Engineer: The target is the stress responsive alpha-beta barrel from Alteromonas: MTDIKRRQFVTSAGALASFAVLPASASSPSSLPSASAKSSSMKNSMLPPILHMVYFWLNNPGSNEDRAKLIAGLESLKAIPQIHSLHIGVPANTLKRDVIDNSFDVSELMFFESIEAQNEYQSHPIHKQFVEQCSDLWRKVIVRDSVSV

The starting minibinder is: SALERFVASLPENISPSEYGAVNERAWISLRRLYEAGQAGDEDGLSPEEFERAKAALVAYLRRYRREHPEVRQ

Predicted starting complex, target first:
Amino acid sequence: MTDIKRRQFVTSAGALASFAVLPASASSPSSLPSASAKSSSMKNSMLPPILHMVYFWLNNPGSNEDRAKLIAGLESLKAIPQIHSLHIGVPANTLKRDVIDNSFDVSELMFFESIEAQNEYQSHPIHKQFVEQCSDLWRKVIVRDSVSV
Amino acid sequence: SALERFVASLPENISPSEYGAVNERAWISLRRLYEAGQAGDEDGLSPEEFERAKAALVAYLRRYRREHPEVRQ
């Protein structure tokens, strides 16, 4: 697939004083580089090579409170610097197809730059705290780690 | 009682490779007993008994994980 990009591209650098609001004065002179010219990072769309995929089944799958606790625990992992990117989800409301296993309650997908980064993530104090605080919320977890070809 | 039978059903000498299956089966059994109690089945758990059974299961699983760190992941 056309690799593309993933996420976010708009990482433009310093032009963005995030507070600078202003401005109705964003009158753009026509000389501004086009936004697509700034999407060069998208074209490099090099996803990091290690994908860590985790699916959780809650002890009480009807509990919105328990689901929210697990999601909040997963959000706390975002502070771990070795994680390149993290997606936290629930089953999507896509068309029903027999090959779709949407029986899980919460999903976690992470990219890592290397196996070493993933090992550092696994031993990180924030990850250990997550496991301690949240392991009682699920009855089943499946992990699949893959490396890009 | 249903509570006592549930607690007694938790295996005592499981190997680390059995932990995932024991964990899953115990939570499924606990939920089924709670649902039976809500439906009026005398073999089910009342809400108070459910909270006590849940606390016992959590303590059992936490103790096992402390004693067998290899099962955490």

Analyst: All structures and binding changes here are predicted, not measured.

Engineer: In the binder, Asn23 on helix 2 grazes target Trp138 and Arg139, and Val58 on helix 3 rests against target Asp136. How does N23K/V58K affect binding?

Analyst: Predicted binding rises sharply, making this the baseline. The binder shifts, and Lys23 hydrogen-bonds to target Ser135 and the backbones of Ser135 and Trp138, lying against Trp138 and Arg139. Lys58 stays against Asp136, and binder Arg65 gains a hydrogen bond to Ser135. Lysine's reach and charge plausibly help, though neither change is isolated.

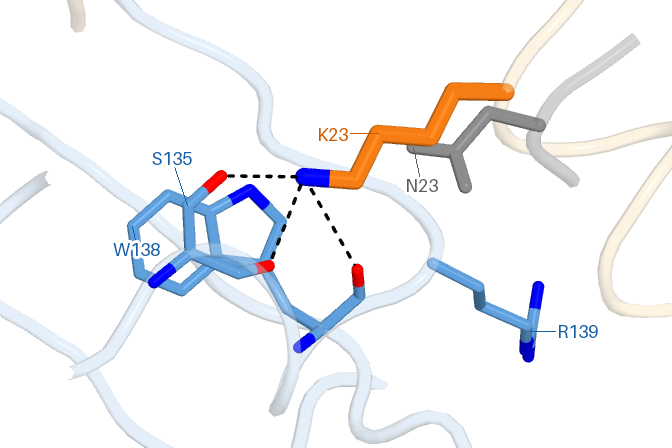
N23K beside target Ser135, Trp138 and Arg139, with the old side chain gray, the new orange and target residues blue. Dashes in these pictures mark polar contacts in a single prediction; the text goes by what most predictions agree on, which may be fewer bonds.

Engineer: K23R/E24Y replaces that Lys23 and binder Glu24, which meets target Lys140 and holds Arg139 through a salt bridge and backbone hydrogen bond. Gain, loss or no change?

Analyst: A large predicted loss, with no reliable pose. Tyrosine cannot form the salt bridge, and arginine may fit position 23 poorly.

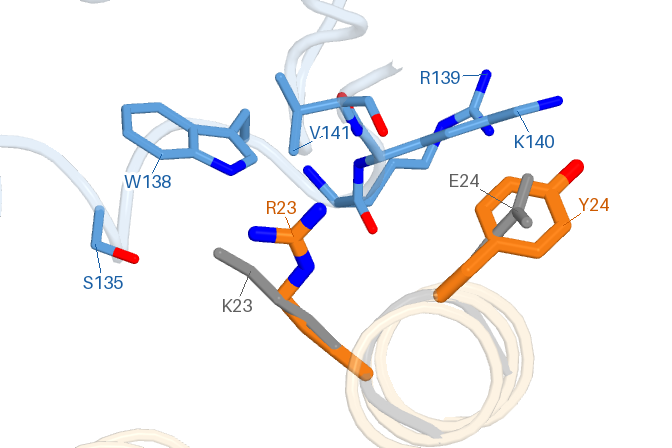
K23R/E24Y overlaid on the earlier pose, near target Ser135, Trp138 and Arg139.

Engineer: In your view, is E24A alone, removing the acid facing target Arg139, a gain or a loss?

Analyst: Seemingly a heavy loss, with no dependable placement modelled. Alanine could keep the backbone hydrogen bond, so the glutamate side chain appears essential.

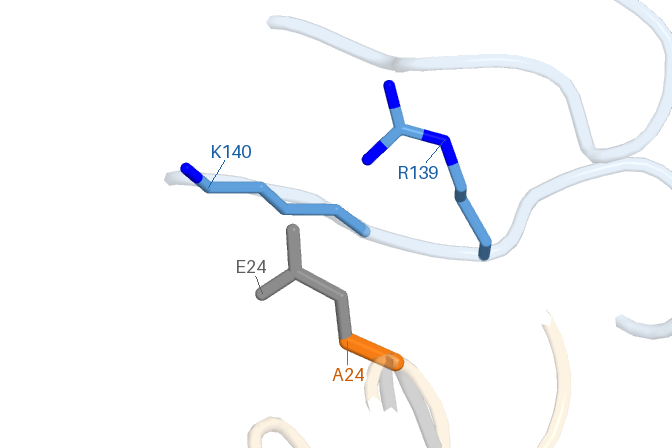
E24A overlaid on the earlier pose, near target Arg139 and Lys140.

Engineer: E24Q/K58R/R72E alters Glu24, Lys58 by target Asp136, and the binder's tail residue Arg72, which hydrogen-bonds to target Gln122's backbone. What is the expected outcome?

Analyst: Likely badly impaired, with no clear pose. Glutamine keeps glutamate's size without its charge, which could be the cause, but the other changes may contribute.

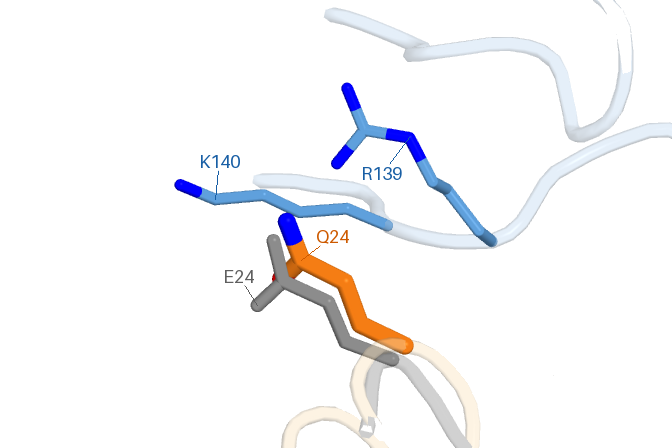
E24Q overlaid on the earlier pose, near target Arg139 and Lys140.

Engineer: Binder Ile14 sits in a loop without lasting target contact. Is I14L an upgrade?

Analyst: Yes, a predicted upgrade, and the new baseline. Leu14 makes no lasting contact either, so contacts don't explain the gain.

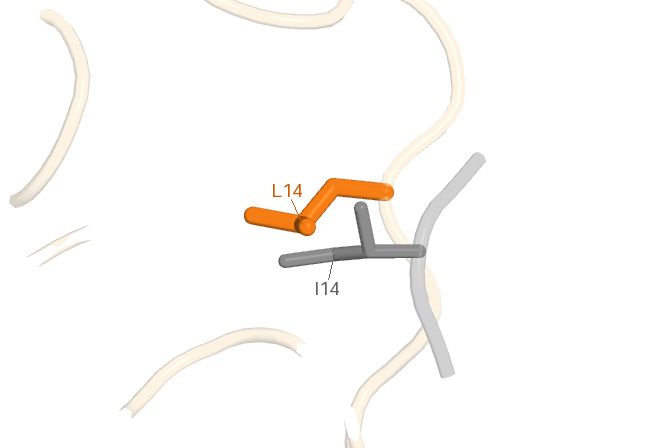
I14L, with no target residue close enough to draw.

Engineer: Binder Trp27 lies against target Asn59 and Arg139, while Lys58 touches Asp136 and Arg62 salt-bridges it. Does W27Q/K58H/R62H hurt binding?

Analyst: Yes, severely in the prediction, which settles on no pose. The aromatic surface goes, and mostly neutral histidines probably complement Asp136 poorly.

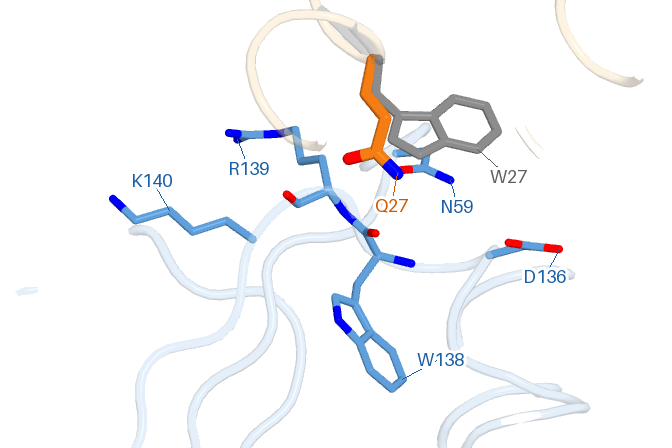
W27Q overlaid on the earlier pose, near target Asn59 and Arg139.

Engineer: Binder Lys58 touches target Asp136, Arg65 bonds to Ser135 and Asp136, and Arg72 now only brushes Gln122. How does K58G/R65E/R72G affect binding?

Analyst: Predicted binding drops steeply. Gly58 hardly reaches Asp136, Gly72 only skims the target, and Glu65 keeps the Ser135 hydrogen bond but loses the salt bridge. Binder Lys23 releases Trp138's backbone, though Gln73 gains contacts with target Val54 and Tyr121. Swapping positive charge for negative near Asp136 is probably costly.

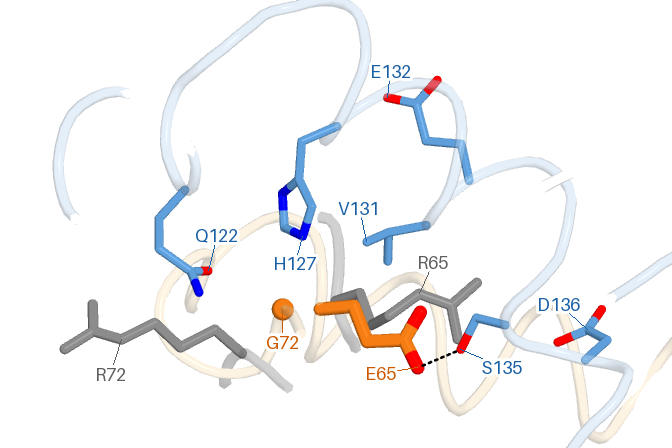
R65E and R72G near target Gln122, Ser135 and Asp136.

Engineer: E24R/R72L changes the binder residues facing target Arg139 and Gln122. Gain, loss or no change?

Analyst: A large predicted loss, without a trustworthy pose. Target Arg139 and Lys140 would probably repel Arg24; Leu72's share is unknown.

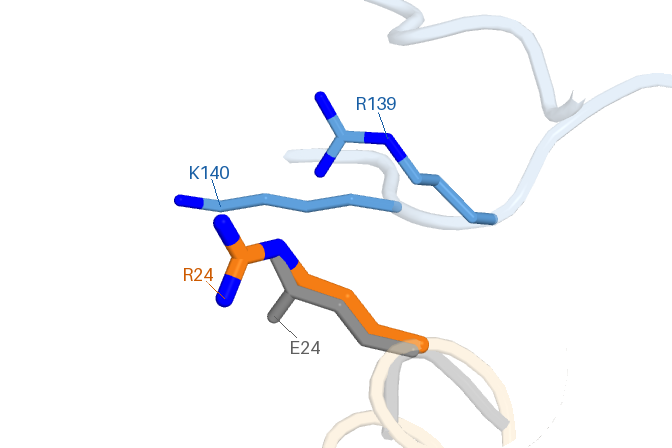
E24R overlaid on the earlier pose, near target Arg139 and Lys140.

Engineer: Binder Gly20 grazes target Arg139, Lys23 bonds to Ser135 and Trp138, and Arg65 to Ser135 and Asp136. How do you judge G20A/K23E/R65N?

Analyst: Seemingly a major loss, with no convincing modelled pose. Glutamate cannot donate hydrogen bonds to backbone carbonyls, and asparagine cannot salt-bridge Asp136; either might be responsible.

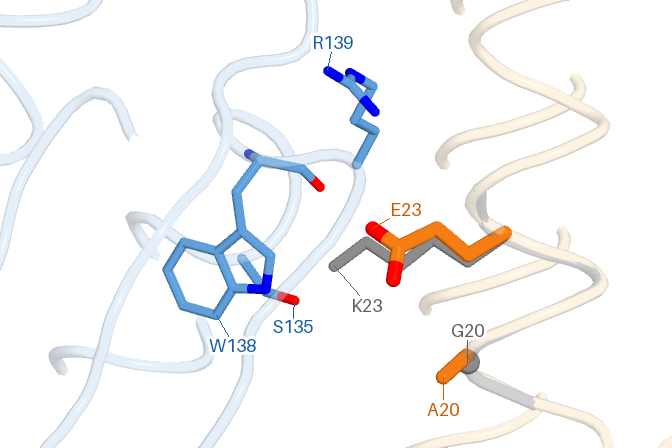
K23E and G20A overlaid on the earlier pose, near target Ser135, Trp138 and Arg139.

Engineer: Binder Gly20 and Arg72 only skim target Arg139 and Gln122. What do you expect from G20R/R72D?

Analyst: Binding likely comparable to the baseline, which stays. Arg20 grazes Arg139 and Asp72 grazes target Val131, so both remain peripheral.

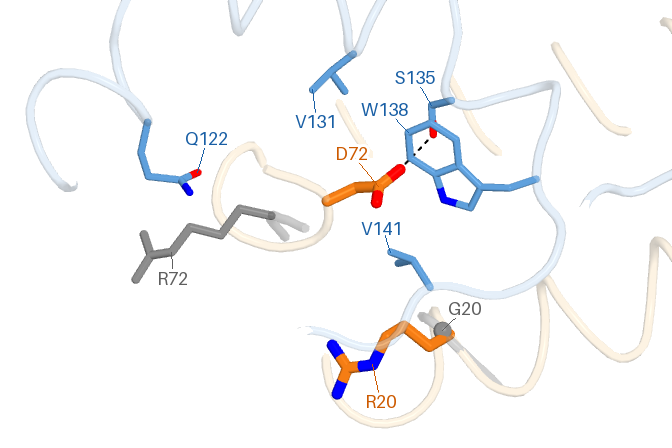
R72D and G20R near target Gln122, Val131 and Val141.

Engineer: Is G20R alone, at that marginal contact with target Arg139, an upgrade?

Analyst: No, a steep predicted downgrade, with no reliable pose. Arg20's effect seems to depend on accompanying changes, in a way contacts don't explain.

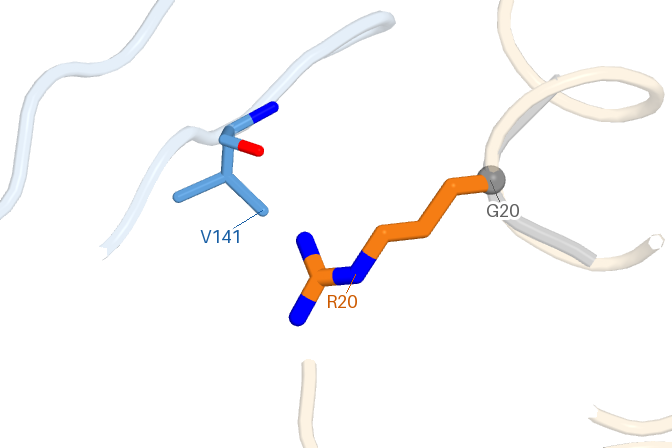
G20R overlaid on the earlier pose, near target Val141.

Engineer: Does W27V hurt, replacing the binder ring against target Asn59 and Arg139?

Analyst: Yes, predicted binding suffers greatly. Val27 still meets both residues, but binder Lys23 no longer rests on Arg139. Tryptophan's broad face probably supports this patch better than a small branched side chain.

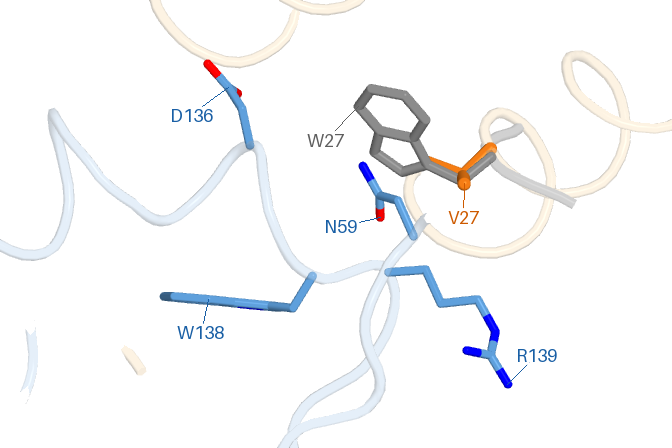
W27V near target Asn59, Trp138 and Arg139.

Engineer: E24R/Q73Y changes Glu24, the partner of target Arg139, and the binder's terminal Gln73, which lies against target Trp138 and Val141. How is binding affected?

Analyst: It falls sharply in the prediction, leaving no clear pose. Every Glu24 replacement so far does likewise, so this says little about tyrosine.

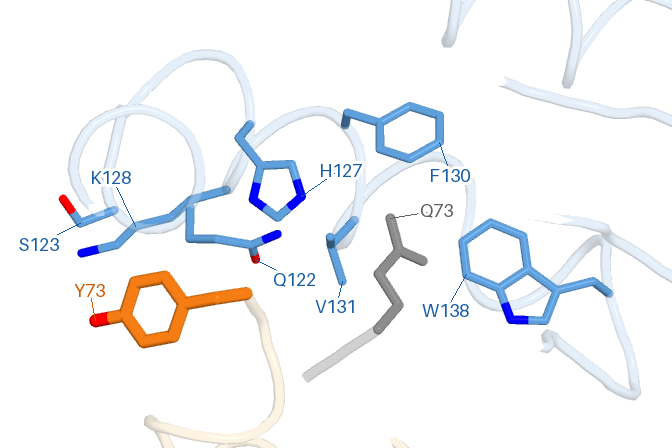
Q73Y overlaid on the earlier pose, near target His127, Phe130 and Trp138.

Engineer: K23R/K58R keeps the binder's charges at target Ser135 and Trp138 and beside Asp136. Gain, loss or no change?

Analyst: A large predicted loss. Arg23 keeps the backbone hydrogen bonds but loses Ser135's side chain and Arg139. Arg58 salt-bridges Asp136, while binder Arg62 and Arg65 abandon it for target Glu132. The bulkier arginines seem to disrupt the network despite their matching charge.

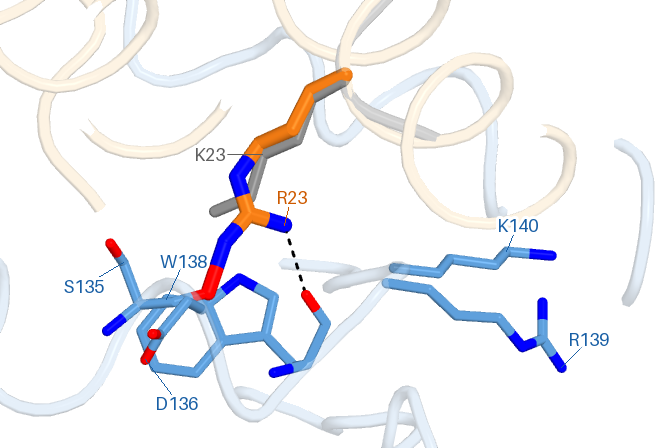
K23R near target Ser135, Trp138 and Arg139, with the old binder overlaid on the new pose.

Engineer: Binder Glu70, in the tail, has no persistent target contact. Is E70D a gain or a loss?

Analyst: Seemingly neither; the prediction is a wash, and the baseline stays. Asp70 keeps the charge and likewise makes no lasting contact.

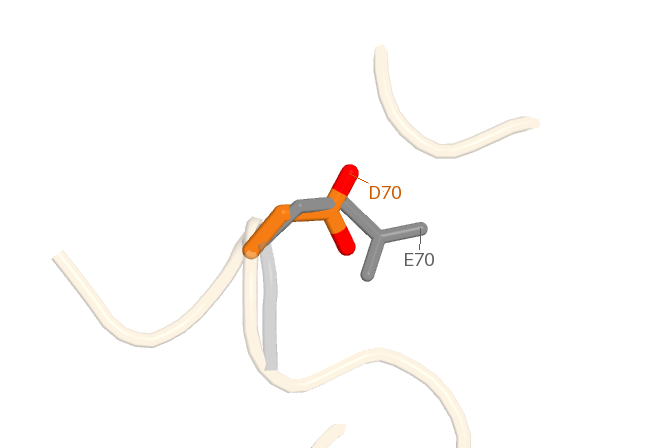
E70D, with no target residue close enough to draw.

Engineer: Binder loop residue Ser17 has no stable contact, Gly20 grazes target Arg139, and Gln73 meets Trp138 and Val141. What do you expect from S17G/G20R/Q73Y?

Analyst: Likely improved binding, and this becomes the baseline. Tyr73 nestles among target Val54, Phe56, Phe130, Trp138, Val141 and Val143, hydrogen-bonding to His52, Glu108 and Tyr121. Binder Ile28 now rests on Arg139, and Arg72 on Gln122. Gly17 makes no lasting contact, and Arg20 only brushes Arg139 and Val141. A ring with a hydroxyl suits this hydrophobic pocket with polar partners, so Tyr73 is the probable contributor, though it isn't isolated.

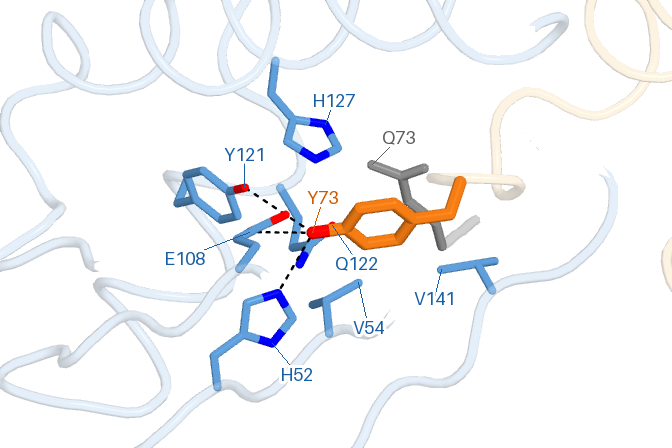
Q73Y among target His52, Val54, Glu108 and Tyr121.

Engineer: Binder Glu24 salt-bridges target Arg139, and Arg65 bonds to Ser135 and Asp136. Is E24G/R65Q an upgrade?

Analyst: No, a severe predicted downgrade, with no dependable pose. Even Tyr73 apparently cannot compensate for removing these charges.

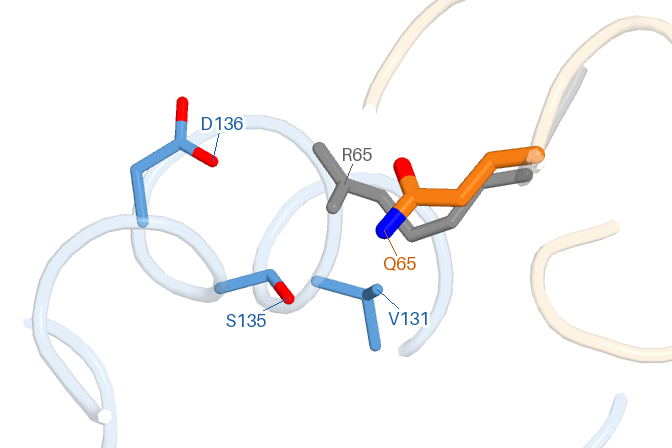
R65Q overlaid on the earlier pose, near target Ser135 and Asp136.

Engineer: Binder Arg31 hydrogen-bonds to target Asn60 and Asn59's backbone, Lys58 touches Asp136, and Tyr73 fills the pocket. Does R31V/K58R/Y73I hurt?

Analyst: Yes, badly, according to the prediction. Val31 only skims Asn59, Arg58 stays against Asp136, and Ile73 reaches just Trp138 and Val141. Binder Trp27 gains a hydrogen bond to Asn59, but Ile28 leaves Arg139. The emptier pocket and the hydrogen bonds lost at 31 and 73 probably both matter.

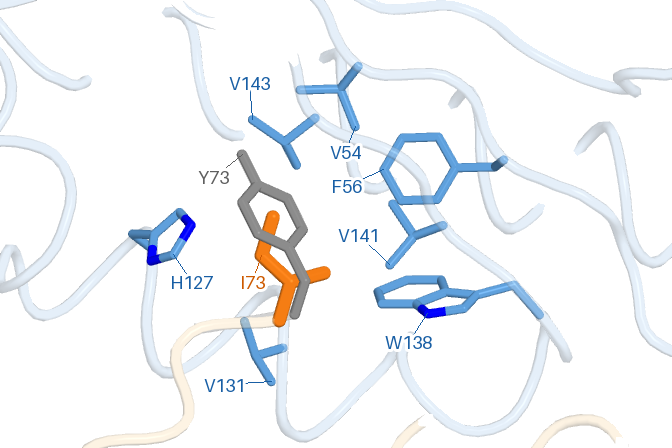
Y73I near target Phe56, Trp138 and Val141.

Engineer: Which design is best overall?

Analyst: The one carrying I14L/S17G/G20R/N23K/V58K/Q73Y, with a confidently modelled interface and far better predicted binding than the start: SALERFVASLPENLSPGEYRAVKERAWISLRRLYEAGQAGDEDGLSPEEFERAKAALKAYLRRYRREHPEVRY

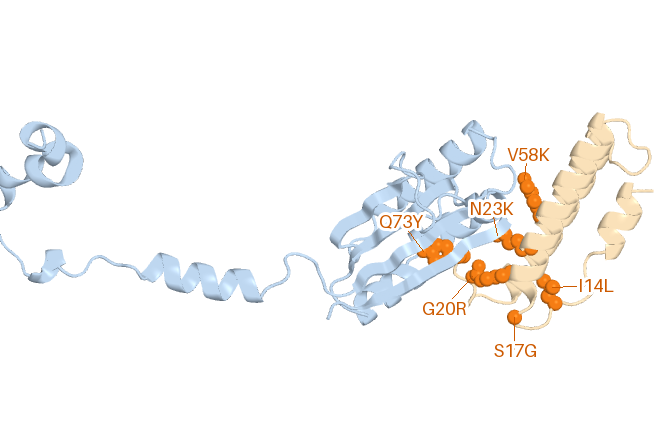
The final complex, with the target pale blue, the binder pale orange and side chains differing from the start as orange spheres.

Engineer: What does this target want from a binder?

Analyst: On binder helix 2, the predictions favor glutamate at 24 against target Arg139 and Lys140, and tryptophan at 27 against Asn59 and Arg139; single changes support both. They also favor lysine at 23 for Ser135 and Trp138, and arginine at 31 for Asn59 and Asn60. On helix 3, Lys58, Arg62 and Arg65 supply positive charge around target Asp136, and at the tail Tyr73 fills the pocket and bonds to His52, Glu108 and Tyr121. Those preferences rest on combined changes, so they are less certain.

The predictions argue against replacing Glu24, shrinking Trp27 or Tyr73, stripping positive charge from around Asp136, or treating arginine as interchangeable with lysine at 23 and 58.